The starting design was an antibody Fv modelled against a bacterial ABM domain-containing protein, lying across a helical surface and the loop that follows it. All structures and binding effects described here were predicted by computation, and none was measured.

Target: MSIWVILKSQVKSEKYDDLMGFLEKNLPRVRSFPGCFGVSVQRSSDDRTMLFQERWLSRSHHESYLESISQNGVMEALAGFLEKPPEILYLEDVDI

Starting design, numbered sequentially along each chain: VH: DVQLQESGPGLVKPSQSLSLTCSVTGYSNYDFVWDNWIRQFPGNKLEWMGYIDYRGKTVYNPSLKNRVSITRDTSKNQFFLKLNSVTAEDTARYYCTRSWFGFDYWGQGTLVTVSA VL: DIVMTQSQKFMSTSVGDRVSITCKASQNINKRLAWYQQKPGQSPKLLIYSASIRYTGVPDRFTGSGSGTDFTLTINNMKSEDLADYFCQQYYSPPYTFGAGTKLELK

Backbone model:
Amino acid sequence: MSIWVILKSQVKSEKYDDLMGFLEKNLPRVRSFPGCFGVSVQRSSDDRTMLFQERWLSRSHHESYLESISQNGVMEALAGFLEKPPEILYLEDVDI
Amino acid sequence: DVQLQESGPGLVKPSQSLSLTCSVTGYSNYDFVWDNWIRQFPGNKLEWMGYIDYRGKTVYNPSLKNRVSITRDTSKNQFFLKLNSVTAEDTARYYCTRSWFGFDYWGQGTLVTVSA
Amino acid sequence: DIVMTQSQKFMSTSVGDRVSITCKASQNINKRLAWYQQKPGQSPKLLIYSASIRYTGVPDRFTGSGSGTDFTLTINNMKSEDLADYFCQQYYSPPYTFGAGTKLELK
């Protein structure tokens, strides 16, 4: 059963516009990665919190994506825009 | 905020084992973290001792050979160092660290003296 | 083991100066290089990772450069609070290794 992956990030002061440029280049890669069904991005009104809501075939598919971007330096580049490591949640739908 | 705190005996007799605990607060997610032990000798030389990674896999500095083990207890957000058969050359300040690509957290370090 | 060499053990400098600290790796480590600052009685503090990316909270007077084997940490407009030991570290392959350090002192 497919899962939700939620990433909650704190964006460094004054890095919001630079992060948007980075994401414009890199989100197509995550959206095309095996097992990704989609990614939507939300921001808080002060531009300091950024939420990534992702749908994946499984947790292991998302972990494979993270390993891929850790090997090519994209993960380290992303970290440069953030105050601290993103919180990552692996969630299942609740039928209610 | 993430904080790391080393704890354990400050004095160990030669030939015994050194055991330290790192307690982590403020962040308990183990996805893509590396938990390391690093020591600093008198004279300021730094030596990476090894890590336990998010999968539970360990990698050790070959200079320590079979003397070192690193373990963890994820339910308590703790990880541990055991160093066997210590000598005076193991006297150092021991740091625990947690790394996530681009983020790095250090404890304050704890001095361990190996003396008869 | 990858040997990290910091050829200068200490450097004398003045407030306001530009200071460059070098580090050489014994083999290609790409950009997997970090710089640490350590003040007396404190743990090492990350300044630069991936050779050139400033860690959170690090002033922009600190810059890192280099790739492969030759790396430089530059401090522009040196301040008294920058007096410390500086270590490079490779994290390209285990065992991760540190340079011997460079101590900045006032003239």

Heavy-chain W100, F101 and F103 covered the target around M75, A79 and P85. Heavy-chain F32 rested on target E63 and L66, while heavy-chain D31 formed a salt bridge with target R59. The light chain's hydrogen bonds centred on target E76. Each mutant was compared with the parent sequence, the best design up to that point.

Heavy-chain G102R with light-chain Y55F ranked about level with the parent sequence and was not kept. The arginine lay against target E76, whereas glycine had only grazed target A79. Neither light-chain ring held a steady contact.

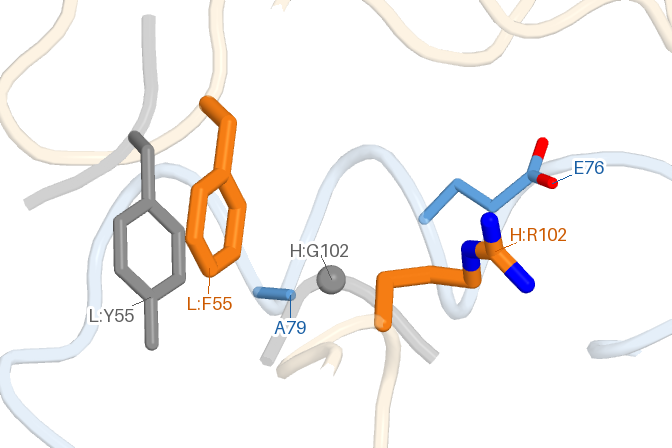
Heavy-chain G102R and light-chain Y55F with target E76 and A79, showing old side chains in gray, new ones in orange and target residues in blue. Only one of the repeated predictions is pictured each time, with dashes for its possible hydrogen bonds; a bond that most other predictions lack is treated as absent in the text.

Heavy-chain Y30P/D31T/Y54F ranked better and became the parent sequence. Position 31 exchanged its salt bridge for packing on target Y90. Without its hydroxyl, ring 54 lay against target E63 and E67 instead of hydrogen bonding to E67, which now paired with heavy-chain R55. Position 30 had no steady contact either way, though proline may have stiffened the loop. No single substitution could be credited.

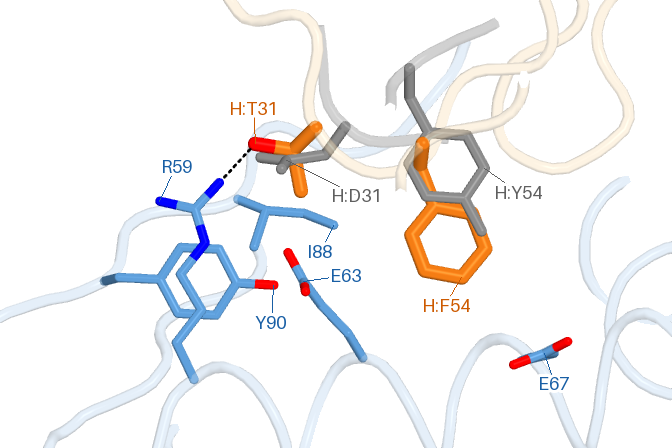
Heavy-chain D31T/Y54F with target R59, E63, E67 and Y90.

Heavy-chain W34N with light-chain I53N/T56Y was expected to hurt greatly, and the complex could not be modelled reliably. The tryptophan had only brushed target S70, the isoleucine target E76, A77 and G80, and the threonine target K12 and E83. Such faint contacts did not explain the loss.

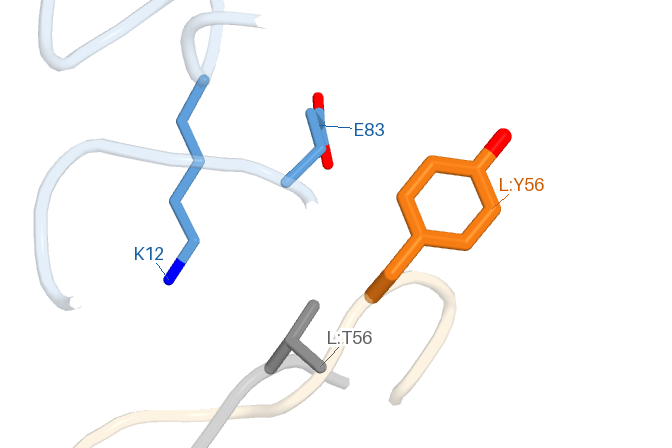
Light-chain T56Y with target K12 and E83.

The calculation strongly disfavored heavy-chain T31R/F103E. In a shifted pose, the arginine formed a salt bridge with target E87 but approached the like charge of K84. The phenylalanine had covered target A79 and L82 through P85, a stretch that glutamate hardly touched. Losing that packing plausibly outweighed the new charge pair.

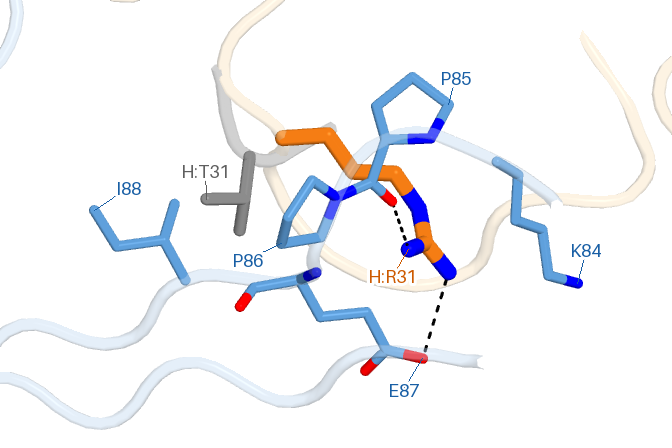
Heavy-chain T31R with target K84, P85 and E87, the old binder laid onto the new pose.

Heavy-chain F32L/F54L ranked far worse, with no dependable pose. Ring 32 had packed against target L66, E67 and M75, and ring 54 against target E63 and E67. Leucine is also hydrophobic, but may have covered this helical face less well at either position.

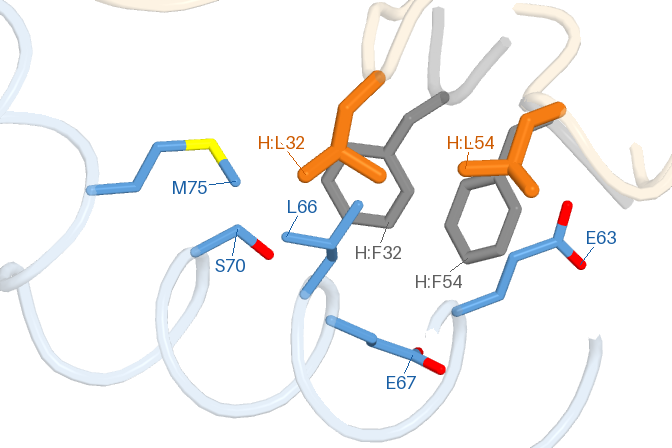
Heavy-chain F32L/F54L laid onto the earlier pose, with target E63, L66, E67 and M75.

Heavy-chain F54V/F101W with light-chain R32Q was heavily disfavored, and its placement was uncertain. Heavy-chain F101 had nestled among target M75, L78, L82 and P86, where tryptophan might be too bulky. Valine removed the ring at 54, and glutamine lacked the charge that had paired light-chain R32 with target E76. Any of these could have contributed.

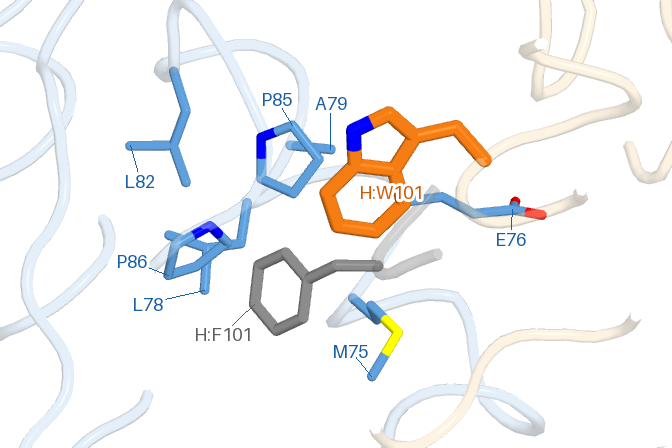
Heavy-chain F101W laid onto the earlier pose, with target M75, L78, L82 and P86.

Heavy-chain F32I/W100F was expected to help and was carried forward. The pose shifted, and residue 32 left the target's helices to pack on P86 and I88, hydrogen bonding backbone to backbone with P86. Heavy-chain P30 made a similar bond with target I88, so the loop now ran along a target strand. The smaller ring at 100 kept target P85 and P86 and added M75 and A79. Backbone pairing probably helped fix the loop's alignment, although the two substitutions were not tested apart.

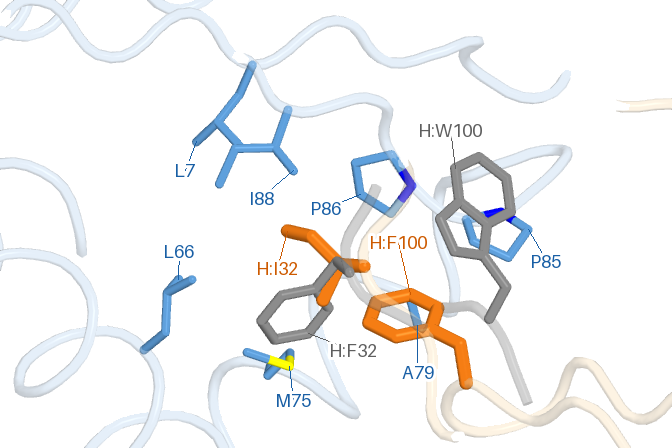
Heavy-chain F32I/W100F with target M75, A79, P85, P86 and I88, the old binder laid onto the new pose.

Heavy-chain N29S/I32F ranked far below the new parent sequence and gave no trustworthy pose. The asparagine had hydrogen bonded to target E87, and the isoleucine had fitted against target P86 and I88. Phenylalanine had been accommodated in the earlier pose, but perhaps could not fit beside the strand.

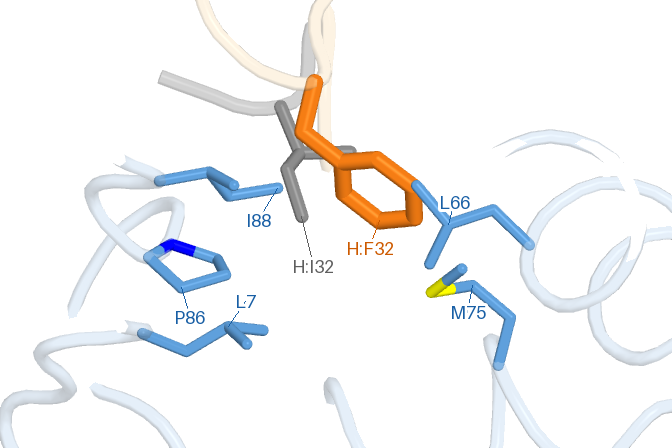
Heavy-chain I32F with target L7, L66, M75, P86 and I88.

For heavy-chain I32Y/R55H with light-chain Y91K, the calculation predicted a large loss and settled on no clear pose. Tyrosine put a large ring at the strand contact. Histidine, usually neutral, was unlikely to preserve the arginine's salt bridge with target E67, and lysine replaced a tyrosine that had hydrogen bonded to target E76.

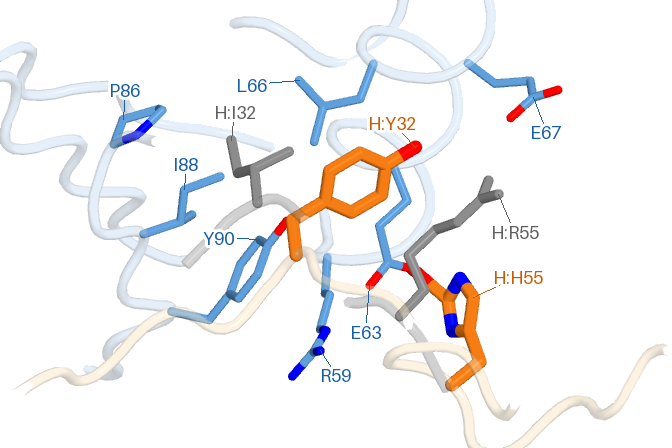
Heavy-chain I32Y/R55H with target E63, E67, P86 and I88.

Heavy-chain N29H/T31F/F101K ranked worse. Histidine lost the hydrogen bond to target E87, although the ring at 31 added packing on target P85. Lysine left the phenylalanine's patch on target S70, M75 and E76, reaching the target's L82 backbone but also nearing its positive K12. The new contacts apparently did not repay those lost.

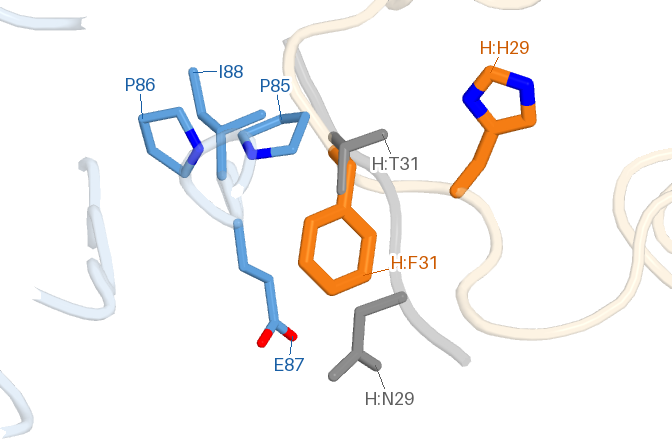
Heavy-chain N29H/T31F with target P85, P86, E87 and I88.

Heavy-chain Y27A/T31A left the ranking essentially unchanged, so the parent sequence stood. The tyrosine had only skimmed target P85, while the threonine's packing on target P86 and E87 dwindled to a light touch with alanine. Neither side chain seemed essential in this pose.

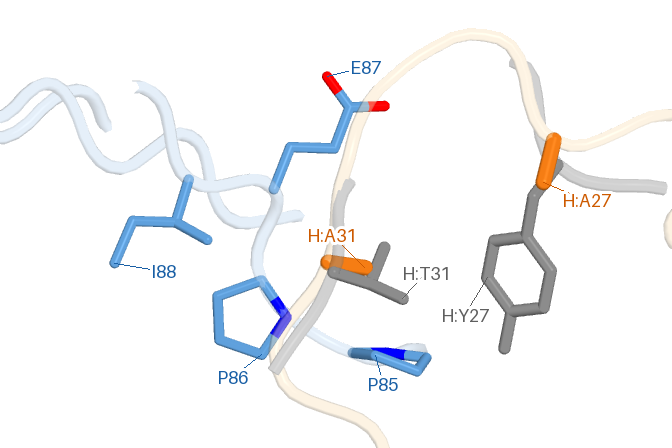
Heavy-chain Y27A/T31A with target P85, P86, E87 and I88.

Heavy-chain P30Y with light-chain R32L was expected to hurt badly. Tyrosine kept the backbone bond to target I88 and packed on L89. Leucine still touched target E76, but lost the arginine's salt bridge to it and the hydrogen bonds to the target backbone at S70 and Q71. The light-chain substitution therefore looked the likelier cause, though losing proline's rigidity could also have mattered.

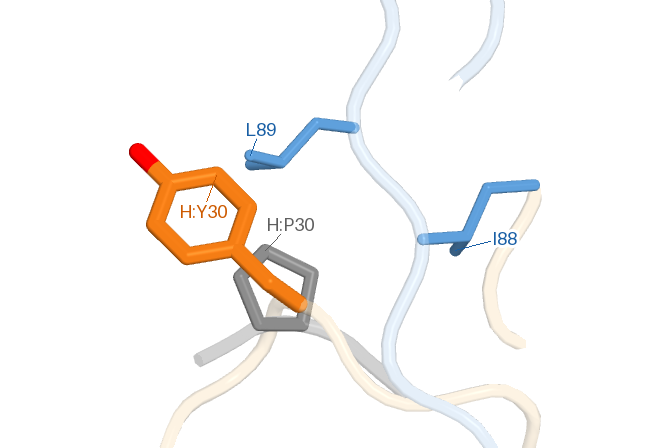
Heavy-chain P30Y with target I88 and L89.

Heavy-chain T31E/I32W with light-chain R32Y ranked far worse and could not be placed with confidence. Judging from the parent's contacts, glutamate would have sat near the like charge of target E87, tryptophan could have crowded target P86 and I88, and tyrosine offered target E76 no positive charge.

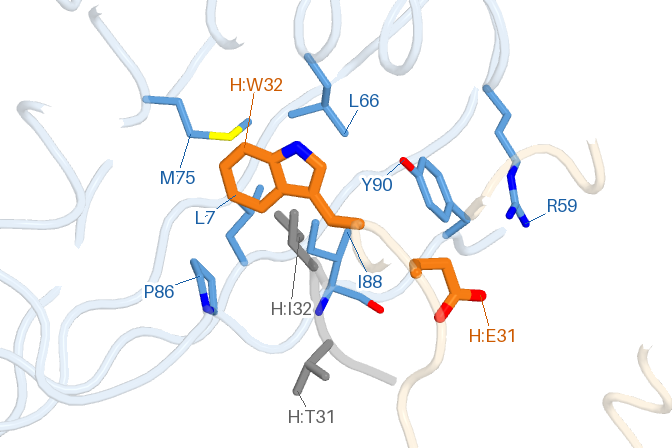
Heavy-chain T31E/I32W with target R59, L66, P86 and I88.

Light-chain R32Y/S50N was strongly disfavored by the calculation, again without a reliable pose. The serine had made only glancing contact with target E76, whereas the arginine had held both that carboxylate and the nearby backbone. This pointed to the arginine, without excluding harm from the asparagine.

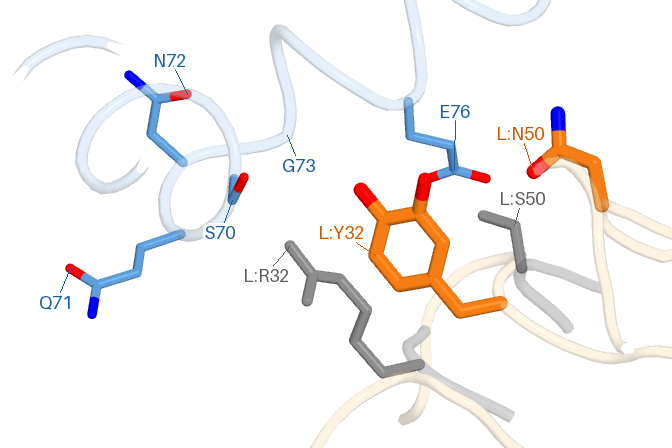
Light-chain R32Y/S50N with target S70, Q71 and E76.

Heavy-chain F103R/D104A was favored and entered the parent sequence. Arginine replaced the ring's packing with hydrogen bonds to the backbone of target A79 and L82, despite the nearby positive charge of target K12. Carbonyls exposed at a helix end suit a positive hydrogen-bond donor, which could also explain why the mutant with glutamate here fared poorly. Position 104 had no steady contact before or after, but removing its negative charge may have helped near this glutamate-rich surface.

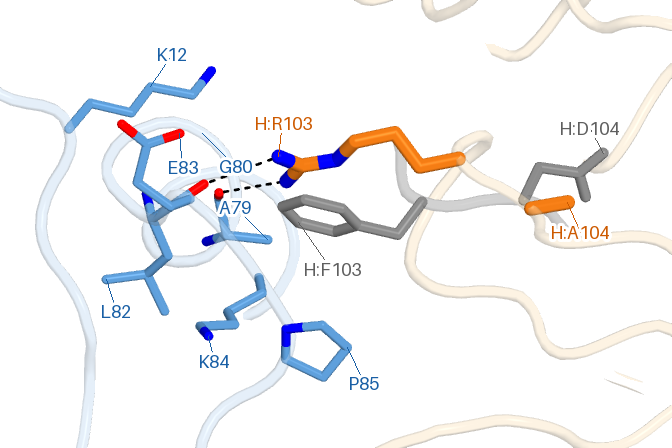
Heavy-chain F103R/D104A with target K12, A79, L82 and E83.

Heavy-chain N29S with light-chain P94L made no appreciable difference to the ranking and was not adopted. Serine preserved the hydrogen bond to target E87, and light-chain position 94 remained without a steady contact. This tolerance suggested that I32F had been the damaging half of heavy-chain N29S/I32F.

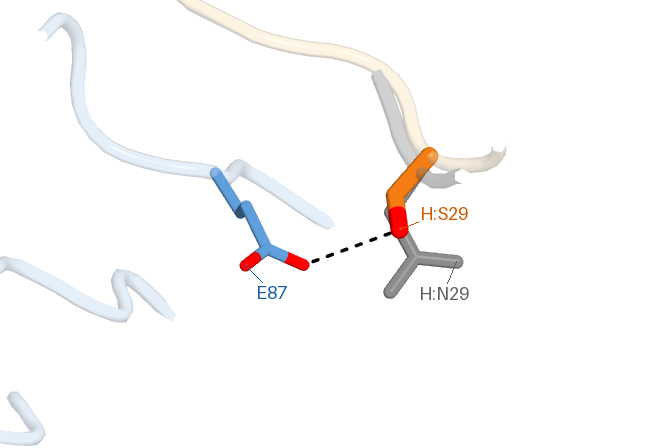
Heavy-chain N29S with target E87.

Heavy-chain N29S/W34A with light-chain I53T ranked worse. Serine again bonded to target E87, the tryptophan had merely grazed target M75, and light-chain position 53 held no steady contact, so the interface gave little explanation. Both mutants lacking heavy-chain W34 lost ground, hinting at a structural role, but both also altered light-chain I53.

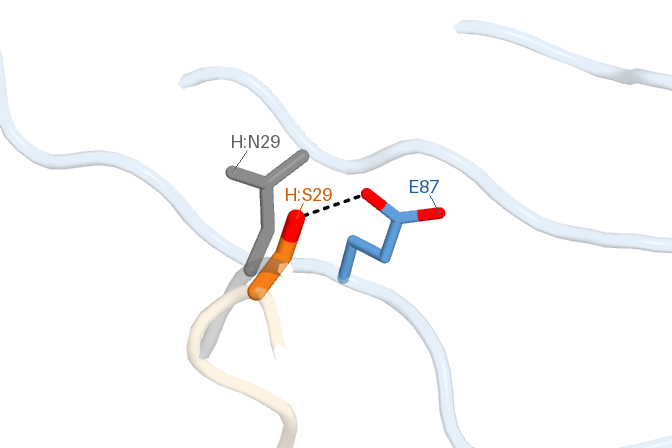
Heavy-chain N29S beside target E87.

The best design overall carried heavy-chain Y30P/D31T/F32I/Y54F/W100F/F103R/D104A with an unchanged light chain. It ranked far better than the start, and its interface was predicted with confidence.

Final design: VH: DVQLQESGPGLVKPSQSLSLTCSVTGYSNPTIVWDNWIRQFPGNKLEWMGYIDFRGKTVYNPSLKNRVSITRDTSKNQFFLKLNSVTAEDTARYYCTRSFFGRAYWGQGTLVTVSA VL: DIVMTQSQKFMSTSVGDRVSITCKASQNINKRLAWYQQKPGQSPKLLIYSASIRYTGVPDRFTGSGSGTDFTLTINNMKSEDLADYFCQQYYSPPYTFGAGTKLELK

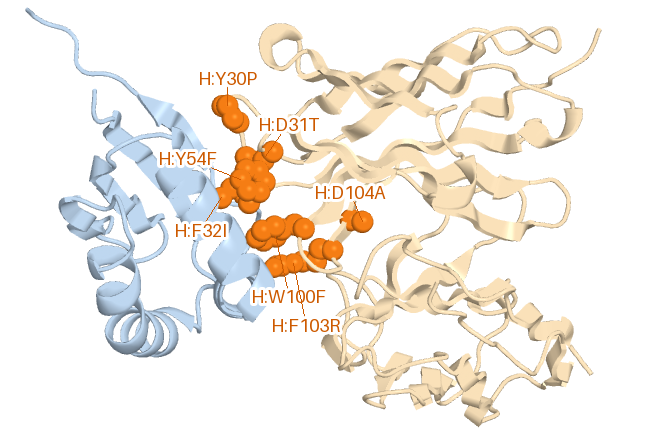
The whole final complex, with the target pale blue, the binder pale orange and side chains that differ from the start as orange spheres.

Against this target, the predictions favored a heavy-chain loop paired backbone to backbone with target P86 and I88, with proline at 30, isoleucine at 32 and a small hydrogen-bonding residue at 29 facing target E87. They favored heavy-chain phenylalanines at 54, 100 and 101 over target L66, M75, A79, P85 and P86. Arginines supplied the polar anchors: heavy-chain R55 for target E67, light-chain R32 for target E76, and heavy-chain R103 for the target backbone at A79 and L82.

The calculation disfavored mutants with an aromatic residue at heavy-chain 32 once the strand pairing had formed, glutamate at heavy-chain 103, lysine or tryptophan at heavy-chain 101, or leucine or valine at heavy-chain 54. It also disfavored every mutant that replaced light-chain R32, or heavy-chain W34 together with light-chain I53. Because substitutions always came in groups, these preferences for individual positions remained inferences.